The starting design was a nanobody (VHH) set against an ANTAR domain-containing protein from Streptomyces.

Target sequence: MSPADREEHLIAALLELADPAGGREAAGPVERLAAYCRRLPGVQAGGVLLADGRKPRVVAAGRDDAAEGLERVQVELDEGPCRDACRTGVGLTDVPLCHPDARARWPHFTARALEKGYSAATALPVRYRDRRLGAVNLFHQHGALTRREVAVGQALADAVGIGLAYRQDLHGLRDRTGQLQTALISRVLIEQAKGVLAERLGRTPDEAFVLMRRYARAHQTKLTEVARRIITGPAESGPFARAGRG

Starting nanobody: QVQLVETGGGLVQAGGSLRLSCAASGRTSSPSAMAWFRQAPGTEREFVALILRDGSTNYADSVKGRFVISRDNDKNMAYLQMNSLKSEDTAIYYCGADFFRLTELSSREEAYSYWGQGTQVTVSS

Modelled complex:
């Protein structure tokens, strides 16, 4: 794939992340953005962890089984630079994996990363404002990444964070709006039916409501459905049909 | 094993000054970042000030202009000069440190891997 093709795919992934019509999860575009990061000069491997409110999960680890194993270690053992960057919202750059502090802090992660031939890791949080949504991990040799590659990597991680947060908020608002609309419609139907039934039976609306509730319970029917039938049905064939109107 | 020890706490009258010290031991290299946090009874630990190996600093708004953080990289020491102390500065002050290069200044306690036991600062009116 040519450099121009890679940029074109990056732009397409960013646009897909920004599209509000997409689903809550964005595994496809996140994988493509991770693929772009893995091709930055000096980067040998990398992946993405997402931690969107439950349990961290590996989203994009590439086709290299070694990189996937390292991301899985961080999830399974709750240990590693990516896990830490996600929790803190602050990145770690060019962490020397053979350093005694790295071995003490992440004993299982560092052992496995060194075994696979990496001498350094860079972990860049996926975040938006105070929300911690994951992290990008880049494996490389110590000193192999410049400030430019780190800045590009962080910008892409930030774009993922903005896109995921935006998608989550829009889906949450859609769910909330639907719930509120349903609740409002239900209340309106019940109040209208109380009025209709009260007039039909010569009772107060409170008495009509008690009758509606009893009917709903006795017939194991939703109160809103009883209300709908009262409003839309003929007086002689619906619930509480007038008997012996003389 | 990295150890952080805070000293310099005590009782002081409002308007007075104290200087806190934090000694980091167990490594030959200086920490990449050192910070002070504080915790008053019934509250969460809050950021006070940080300093990076290169001398870059950041302060909480509540202490800006009154507190000065400094460090001695050769001795692995951090200092917090606290001036014009107020009763609301009463807290246990904790020193935190981290040895890995951060991508940015961080006021978040989770960014620091090592912590001291804390030193009590009490400001009387």
């Amino acid at each position: 794939m040519s450099p121009a093709d890679r940029e074109e795919h990056l732009i397409a992934a960013l646009l897909e992340l920004a599209d509000p019509a997409g689903g809550r999860e964005a595994a496809g575009p996140v994988e493509r953005l991770a693929a772009y990061c893995r091709r930055l000069p000096g980067v040998q491997a990398g992946g993405v962890l997402l931690a969107d409110g439950r349990k961290p999960r590996v989203v994009a680890a590439g086709r290299d089984d070694a990189a996937e194993g390292l991301e899985r270690v961080q999830v399974e053992l709750d240990e590693g630079p990516c896990r830490d960057a996600c929790r803190t919202g602050v990145g770690l750059t060019d962490v020397p994996l053979c350093h005694p502090d790295a071995r003490a802090r992440w004993p299982h992660f560092t052992a496995r990363a060194l075994e696979k031939g990496y001498s350094a890791a860079t972990a860049l949080p996926v975040r938006y404002r105070d929300r911690r949504l994951g992290a990008v991990n880049l494996f490389h040799q110590h000193g192999a990444l410049t400030r430019r590659e780190v800045a590009v990597g962080q910008a892409l991680a930030d774009a993922v964070g903005i896109g995921l947060a935006y998608r989550q908020d829009l889906h949450g608002l859609r769910d909330r709006t639907g719930q509120l609309q349903t609740a409002l419609i239900s209340r309106v139907l019940i109040e209208q039916a109380k009025g209709v039934l009260a007039e039909r039976l010569g009772r107060t609306p409170d008495e009509a409501f008690v009758l509606m509730r009893r009917y709903a319970r006795a017939h194991q029917t939703k109160l809103t459905e009883v209300a709908r039938r009262i409003i839309t049905g003929p007086a002689e064939s619906g619930p509480f049909a007038r008997a012996g109107r003389g | 094993q990295v150890q952080l020890v805070e000293t310099g706490g005590g009782l002081v009258q409002a308007g007075g000054s104290l200087r806190l010290s934090c000694a980091a031991s167990g490594r030959t290299s200086s920490p990449s970042a050192m910070a002070w946090f504080r915790q008053a009874p019934g509250t969460e630990r809050e950021f006070v000030a940080l300093i990076l190996r290169d001398g870059s600093t950041n302060y909480a708004d509540s202490v800006k202009g009154r507190f000065v953080i400094s460090r001695d990289n050769d001795k692995n020491m951090a200092y917090l000069q606290m001036n014009s102390l107020k009763s609301e500065d009463t807290a246990i002050y904790y020193c935190g440190a981290d040895f890995f290069r951060l991508t940015e200044l961080s006021s978040r306690e989770e960014a620091y891997s090592y912590w001291g036991q804390g030193t009590q600062v009490t400001v009387s009116s």

Residues are numbered sequentially along each chain, not by an antibody scheme. Every structure was a prediction, and effects on binding were computed from those models rather than measured.

The nanobody sat on the target mainly through CDR3. Its R101 and T103 paired backbone to backbone with target T93 and G91, while its F100 lay among target V95, P96, D101, A102, R105 and W106. Binder D98 and E104 formed salt bridges with target R105 and R127, respectively, and R27 of CDR1 formed another with target D101. Each round mutated the best design so far, called the parent, and was compared with it.

Round 1 tried A111V, which ranked better. In CDR3, alanine had made no lasting contact, whereas valine reached target T88 and V90. Some packing by binder R101, S106 and E110 was lost, but the added nonpolar cover probably outweighed it. This variant became the parent.

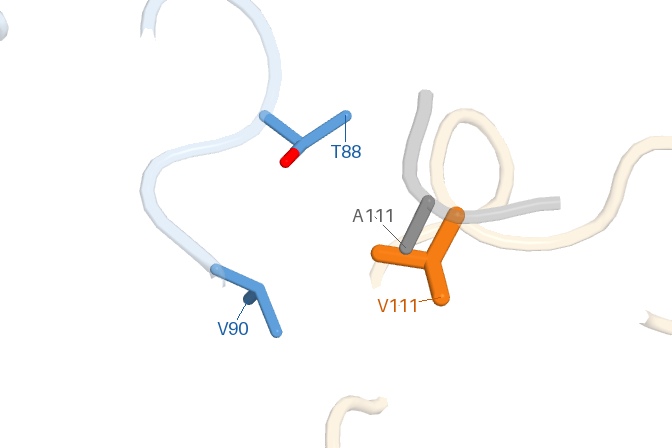
A111V with target T88 and V90, showing the old side chain in gray, the new one in orange and target residues in blue. Throughout, dashed lines are the polar contacts of just the one model drawn; the text goes by what most predictions agree on, which may be fewer bonds.

In round 2, F100L was predicted to improve binding. Leucine kept the ring's contacts with target V95, D101, R105 and W106 and exchanged A102 for H99, while binder R101 and T103 gained packing against target T93 and L92. A smaller hydrophobic side chain may have let the loop settle more comfortably. The mutation was kept.

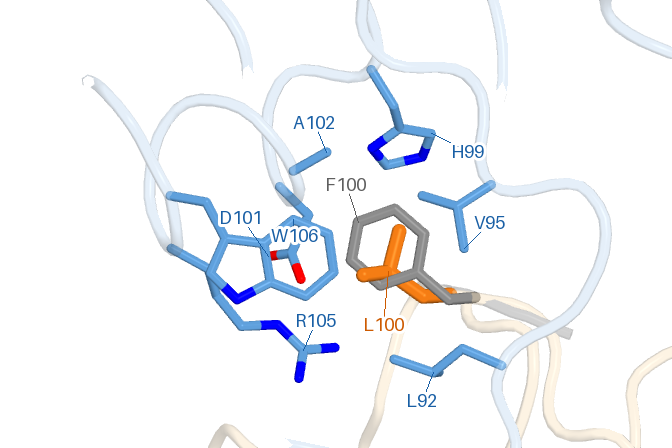
F100L with target V95, H99, D101, A102, R105 and W106.

Round 3 combined L100H+V111Q and ranked far worse. The parent's L100 lay by target V95 and W106, and its V111 by target T88 and V90, but the variant could not be placed reliably. Making both side chains polar plausibly weakened that packing, though neither mutation could be blamed alone.

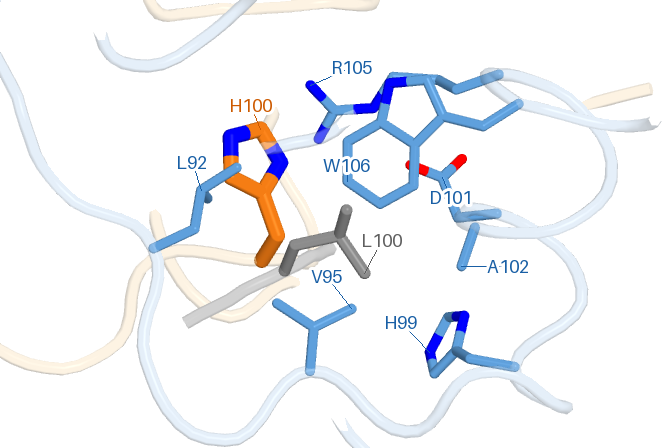
L100H laid onto the parent's pose, with target V95, H99, R105 and W106.

For S113E, in round 4, the predicted effect was strongly negative. This CDR3 serine had only grazed target R105 in the parent. Glutamate might have seemed a natural partner for that arginine, yet no dependable pose emerged, and the contacts did not explain the loss.

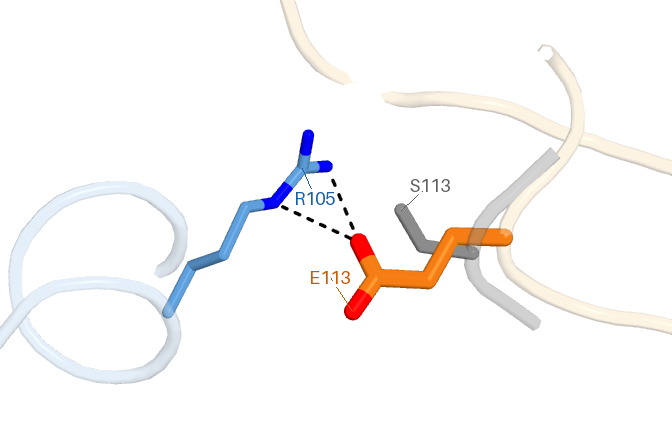
S113E with target R105.

Round 5 introduced D98Q, and computed binding went up. The salt bridge to target R105 became a hydrogen bond, and binder T103 stopped packing against target L92. Glutamine is neutral but one carbon longer than aspartate, so its reach may have mattered more than the lost charge. Q98 passed into the parent.

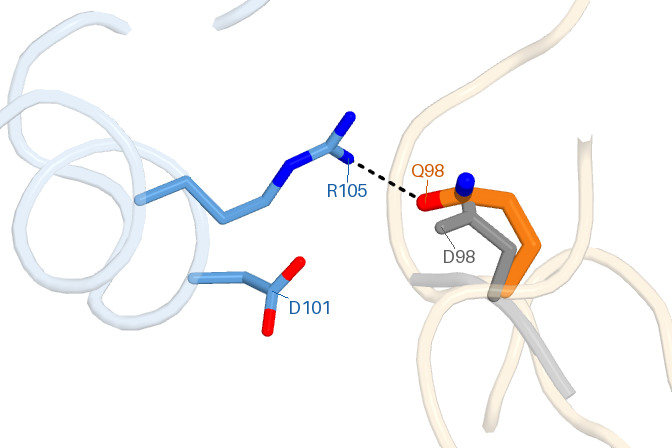
D98Q with target D101 and R105.

Round 6 paired S32Y+Q98E, and the predicted effect was positive. Glutamate kept glutamine's length and restored the salt bridge with target R105, although it lay near the similarly charged target D101. Position 32 in CDR1 made no persistent contact as either serine or tyrosine. The salt bridge offered the more visible explanation, but the mutations were not tested separately. Both were carried forward.

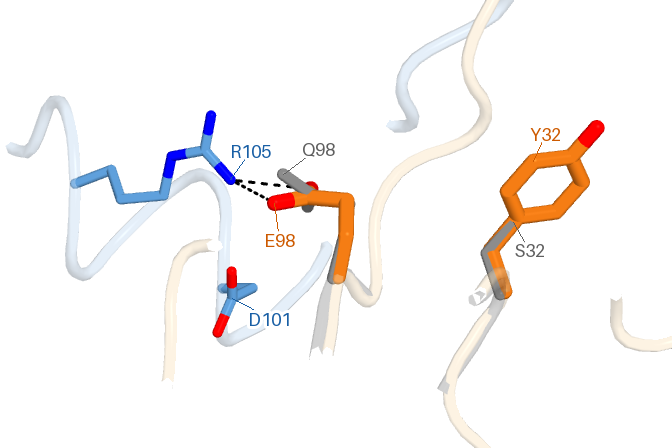
S32Y+Q98E with target D101 and R105.

With E98R in round 7, computed binding went down sharply. The salt bridge to target R105 vanished, and the new arginine merely brushed target L92. Binder L100 also lost its packing against R105. Repulsion between the arginines was a likely cause, and the parent kept E98.

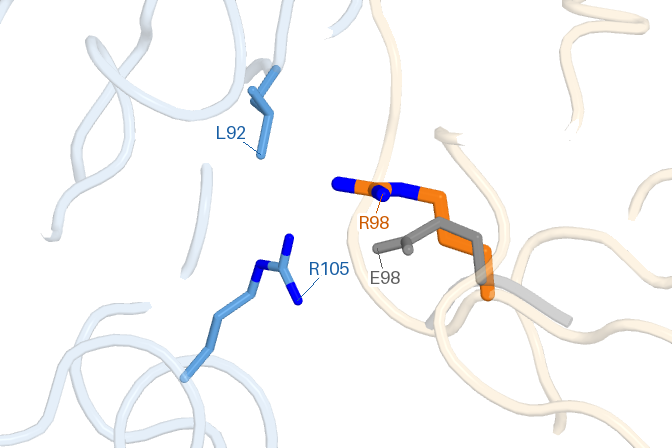
E98R with target L92 and R105.

Round 8 tested L102Y, which ranked worse. Leucine in mid-CDR3 had rested against target V90. Tyrosine kept that contact, reached target L92 and hydrogen-bonded to target R105, but binder E104 lost its salt bridge with target R127, and binder R101 its packing against target T93. The bulkier ring may have shifted its neighbors, costing more than it gained.

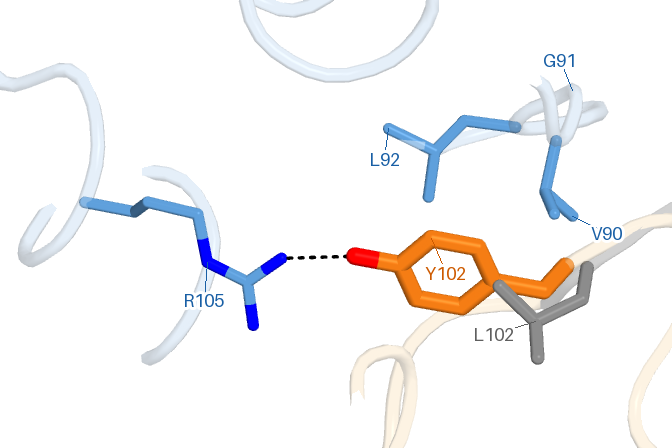
L102Y with target V90, G91, L92 and R105.

In round 9, F99L+Y114W was predicted to impair binding. Both CDR3 positions had packed against target D101. Leucine still did, but tryptophan hardly reached it and lacked the tyrosine's hydrogen bond. Binder R27 also lost its salt bridge to D101 and its contact with target P100. A looser hold around D101 probably explained the result, though each mutation's share remained unknown.

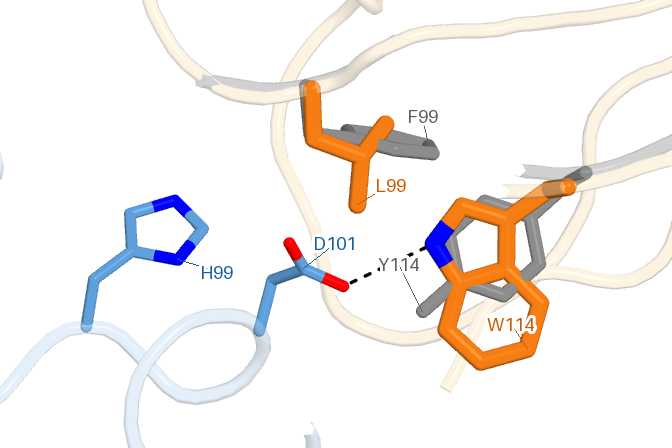
F99L+Y114W with target H99 and D101.

E98K, the mutation of round 10, ranked far worse. Where glutamate had paired with target R105, lysine gave no trustworthy pose from which to read contacts. Together with E98R, this suggested that a positive charge was poorly tolerated opposite that arginine.

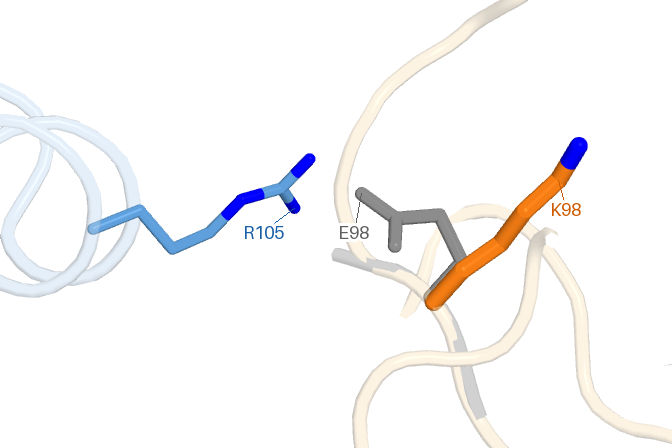
E98K laid onto the parent's pose, with target R105.

Round 11 brought L100A, which was expected to hurt binding. Leucine had touched target V95, H99, R105 and W106, whereas alanine met only target L92, and binder Y114 lost its hydrogen bond to target D101. Going smaller than phenylalanine apparently had a limit, since a methyl group could not fill the site.

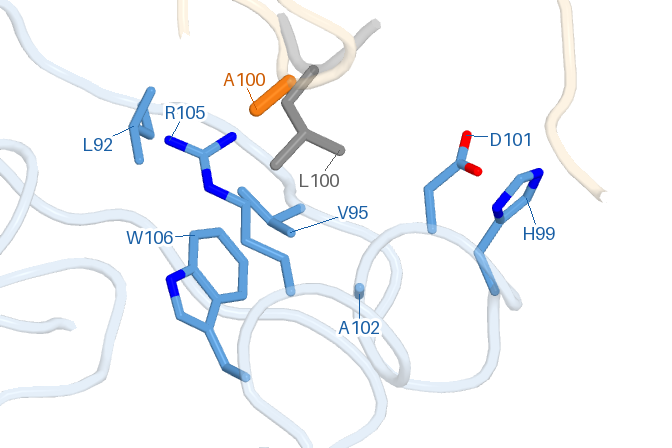
L100A with target L92, V95, H99, R105 and W106.

In round 12, T103V left computed binding about the same. Valine lacked the hydroxyl that had bonded to the backbone of target G91, but it kept the backbone pairing and added packing against target L92 and V150. Gain and loss may have cancelled, and the parent retained threonine.

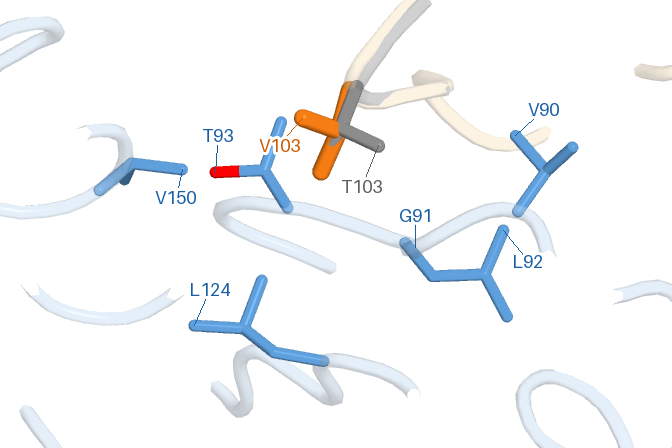
T103V with target G91, L92, T93 and V150.

Round 13 tried V111E, with a strongly negative predicted effect. Glutamate packed against target V90 as valine had, and binder R101 even gained a salt bridge with target D94, so the contacts alone did not account for the drop. One possibility was the cost of stripping water from a carboxylate beside a nonpolar side chain.

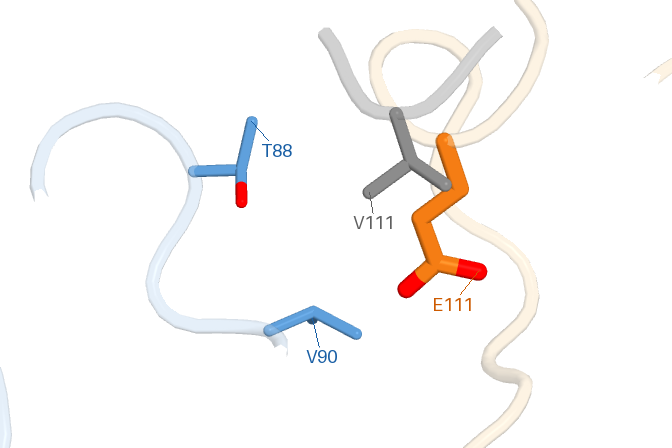
V111E with target T88 and V90.

F99R followed in round 14, and computed binding went down. Arginine kept the packing against target D101 and added a salt bridge to it. However, binder Y114 lost its hydrogen bond to that same aspartate, and binder R27 and L100 lost contact with target P100 and H99. The new charge pair seemed to displace existing interactions.

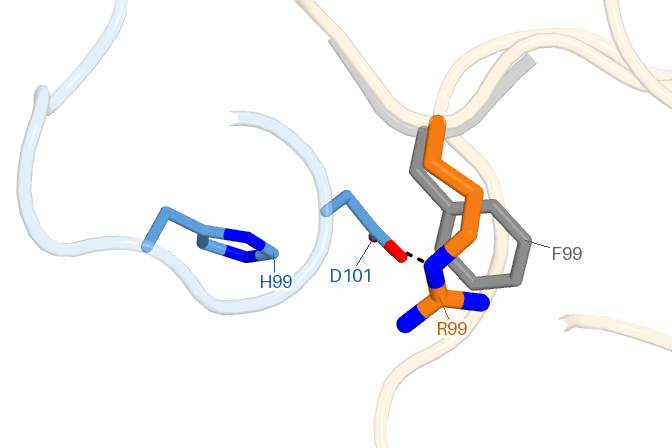
F99R with target H99 and D101.

Round 15 tested F99Y, which ranked about level with the parent. Tyrosine lay against target D101 as phenylalanine had, and its hydroxyl found no hydrogen-bond partner on the target. Keeping the ring apparently preserved the surrounding contacts, and F99 stayed.

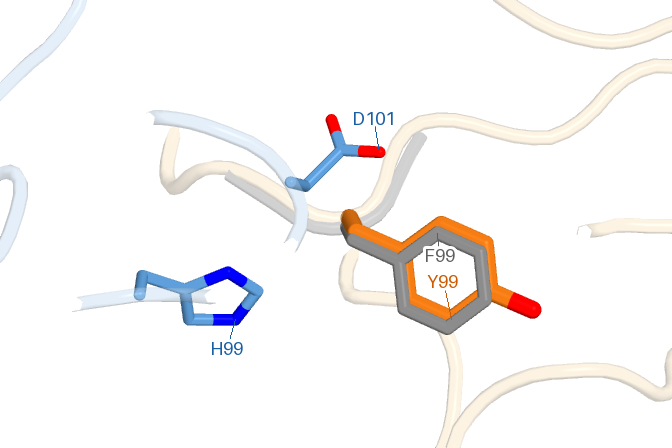
F99Y with target H99 and D101.

In round 16, L100R was predicted to impair binding severely. Arginine still packed against target V95 and W106 and reached a salt bridge with target D84. Yet it placed a positive charge beside target R105, and binder E98 lost its salt bridge there. That disruption probably outweighed the new pairing.

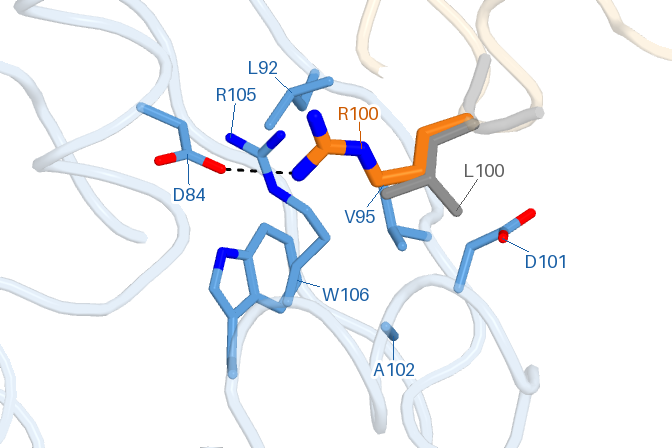
L100R with target D84, L92, V95, R105 and W106.

Round 17 introduced T103W, and the predicted effect was roughly neutral. Tryptophan kept the backbone pairing with target G91, gave up threonine's side-chain hydrogen bond and spread onto target R147, V150, A151 and Q154. The broader contact brought no clear advantage, so the parent was unchanged.

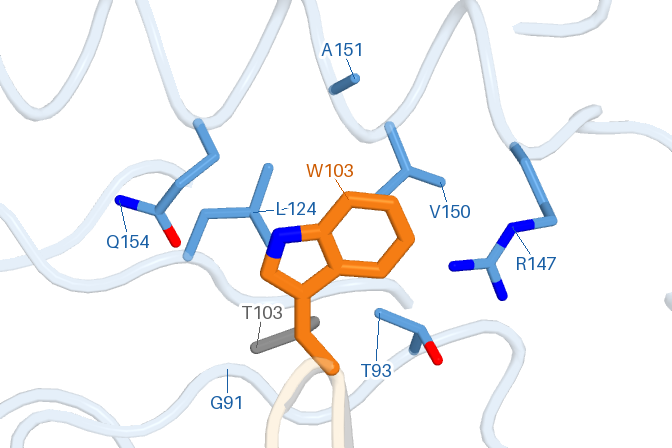
T103W with target G91, T93, R147, V150, A151 and Q154.

The best design overall was the parent from round 6. It carried S32Y+D98E+F100L+A111V, ranked far better than the start and had a confidently predicted interface.

Final nanobody: QVQLVETGGGLVQAGGSLRLSCAASGRTSSPYAMAWFRQAPGTEREFVALILRDGSTNYADSVKGRFVISRDNDKNMAYLQMNSLKSEDTAIYYCGAEFLRLTELSSREEVYSYWGQGTQVTVSS

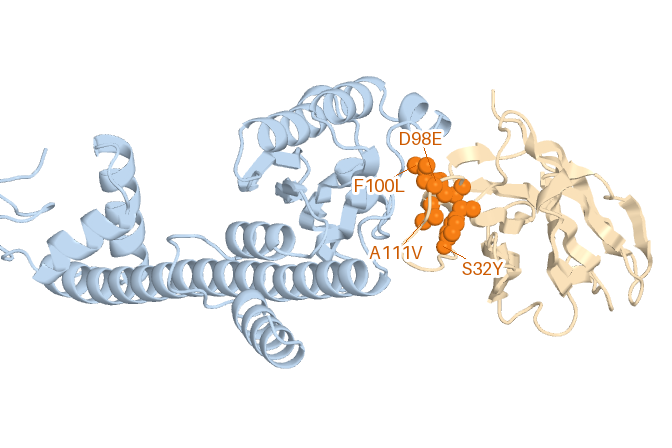
The whole final complex, with the target in pale blue, the binder in pale orange and side chains that differ from the start as orange spheres.

Against this target, the predictions favored a CDR3 that paired its backbone with target G91 and T93 and supplied modestly sized hydrophobic side chains. At binder position 100, facing target V95, H99, R105 and W106, leucine ranked above phenylalanine, alanine and arginine. Against target V90, valine was preferred at binder position 111 and leucine over tyrosine at 102. Position 103 accepted threonine, valine or tryptophan, probably because its backbone did the main work.

Opposite target R105, the predictions favored glutamine or glutamate at binder position 98. Around target D101, they favored phenylalanine or tyrosine at binder position 99, with the contacts of binder R27 and Y114 left intact. The changes to avoid, by these predictions, were positive charge at binder positions 98 to 100, glutamate at 111 or 113, and polar residues at 100 and 111 together. An added salt bridge or hydrogen bond was not expected to help when it cost the contacts around it.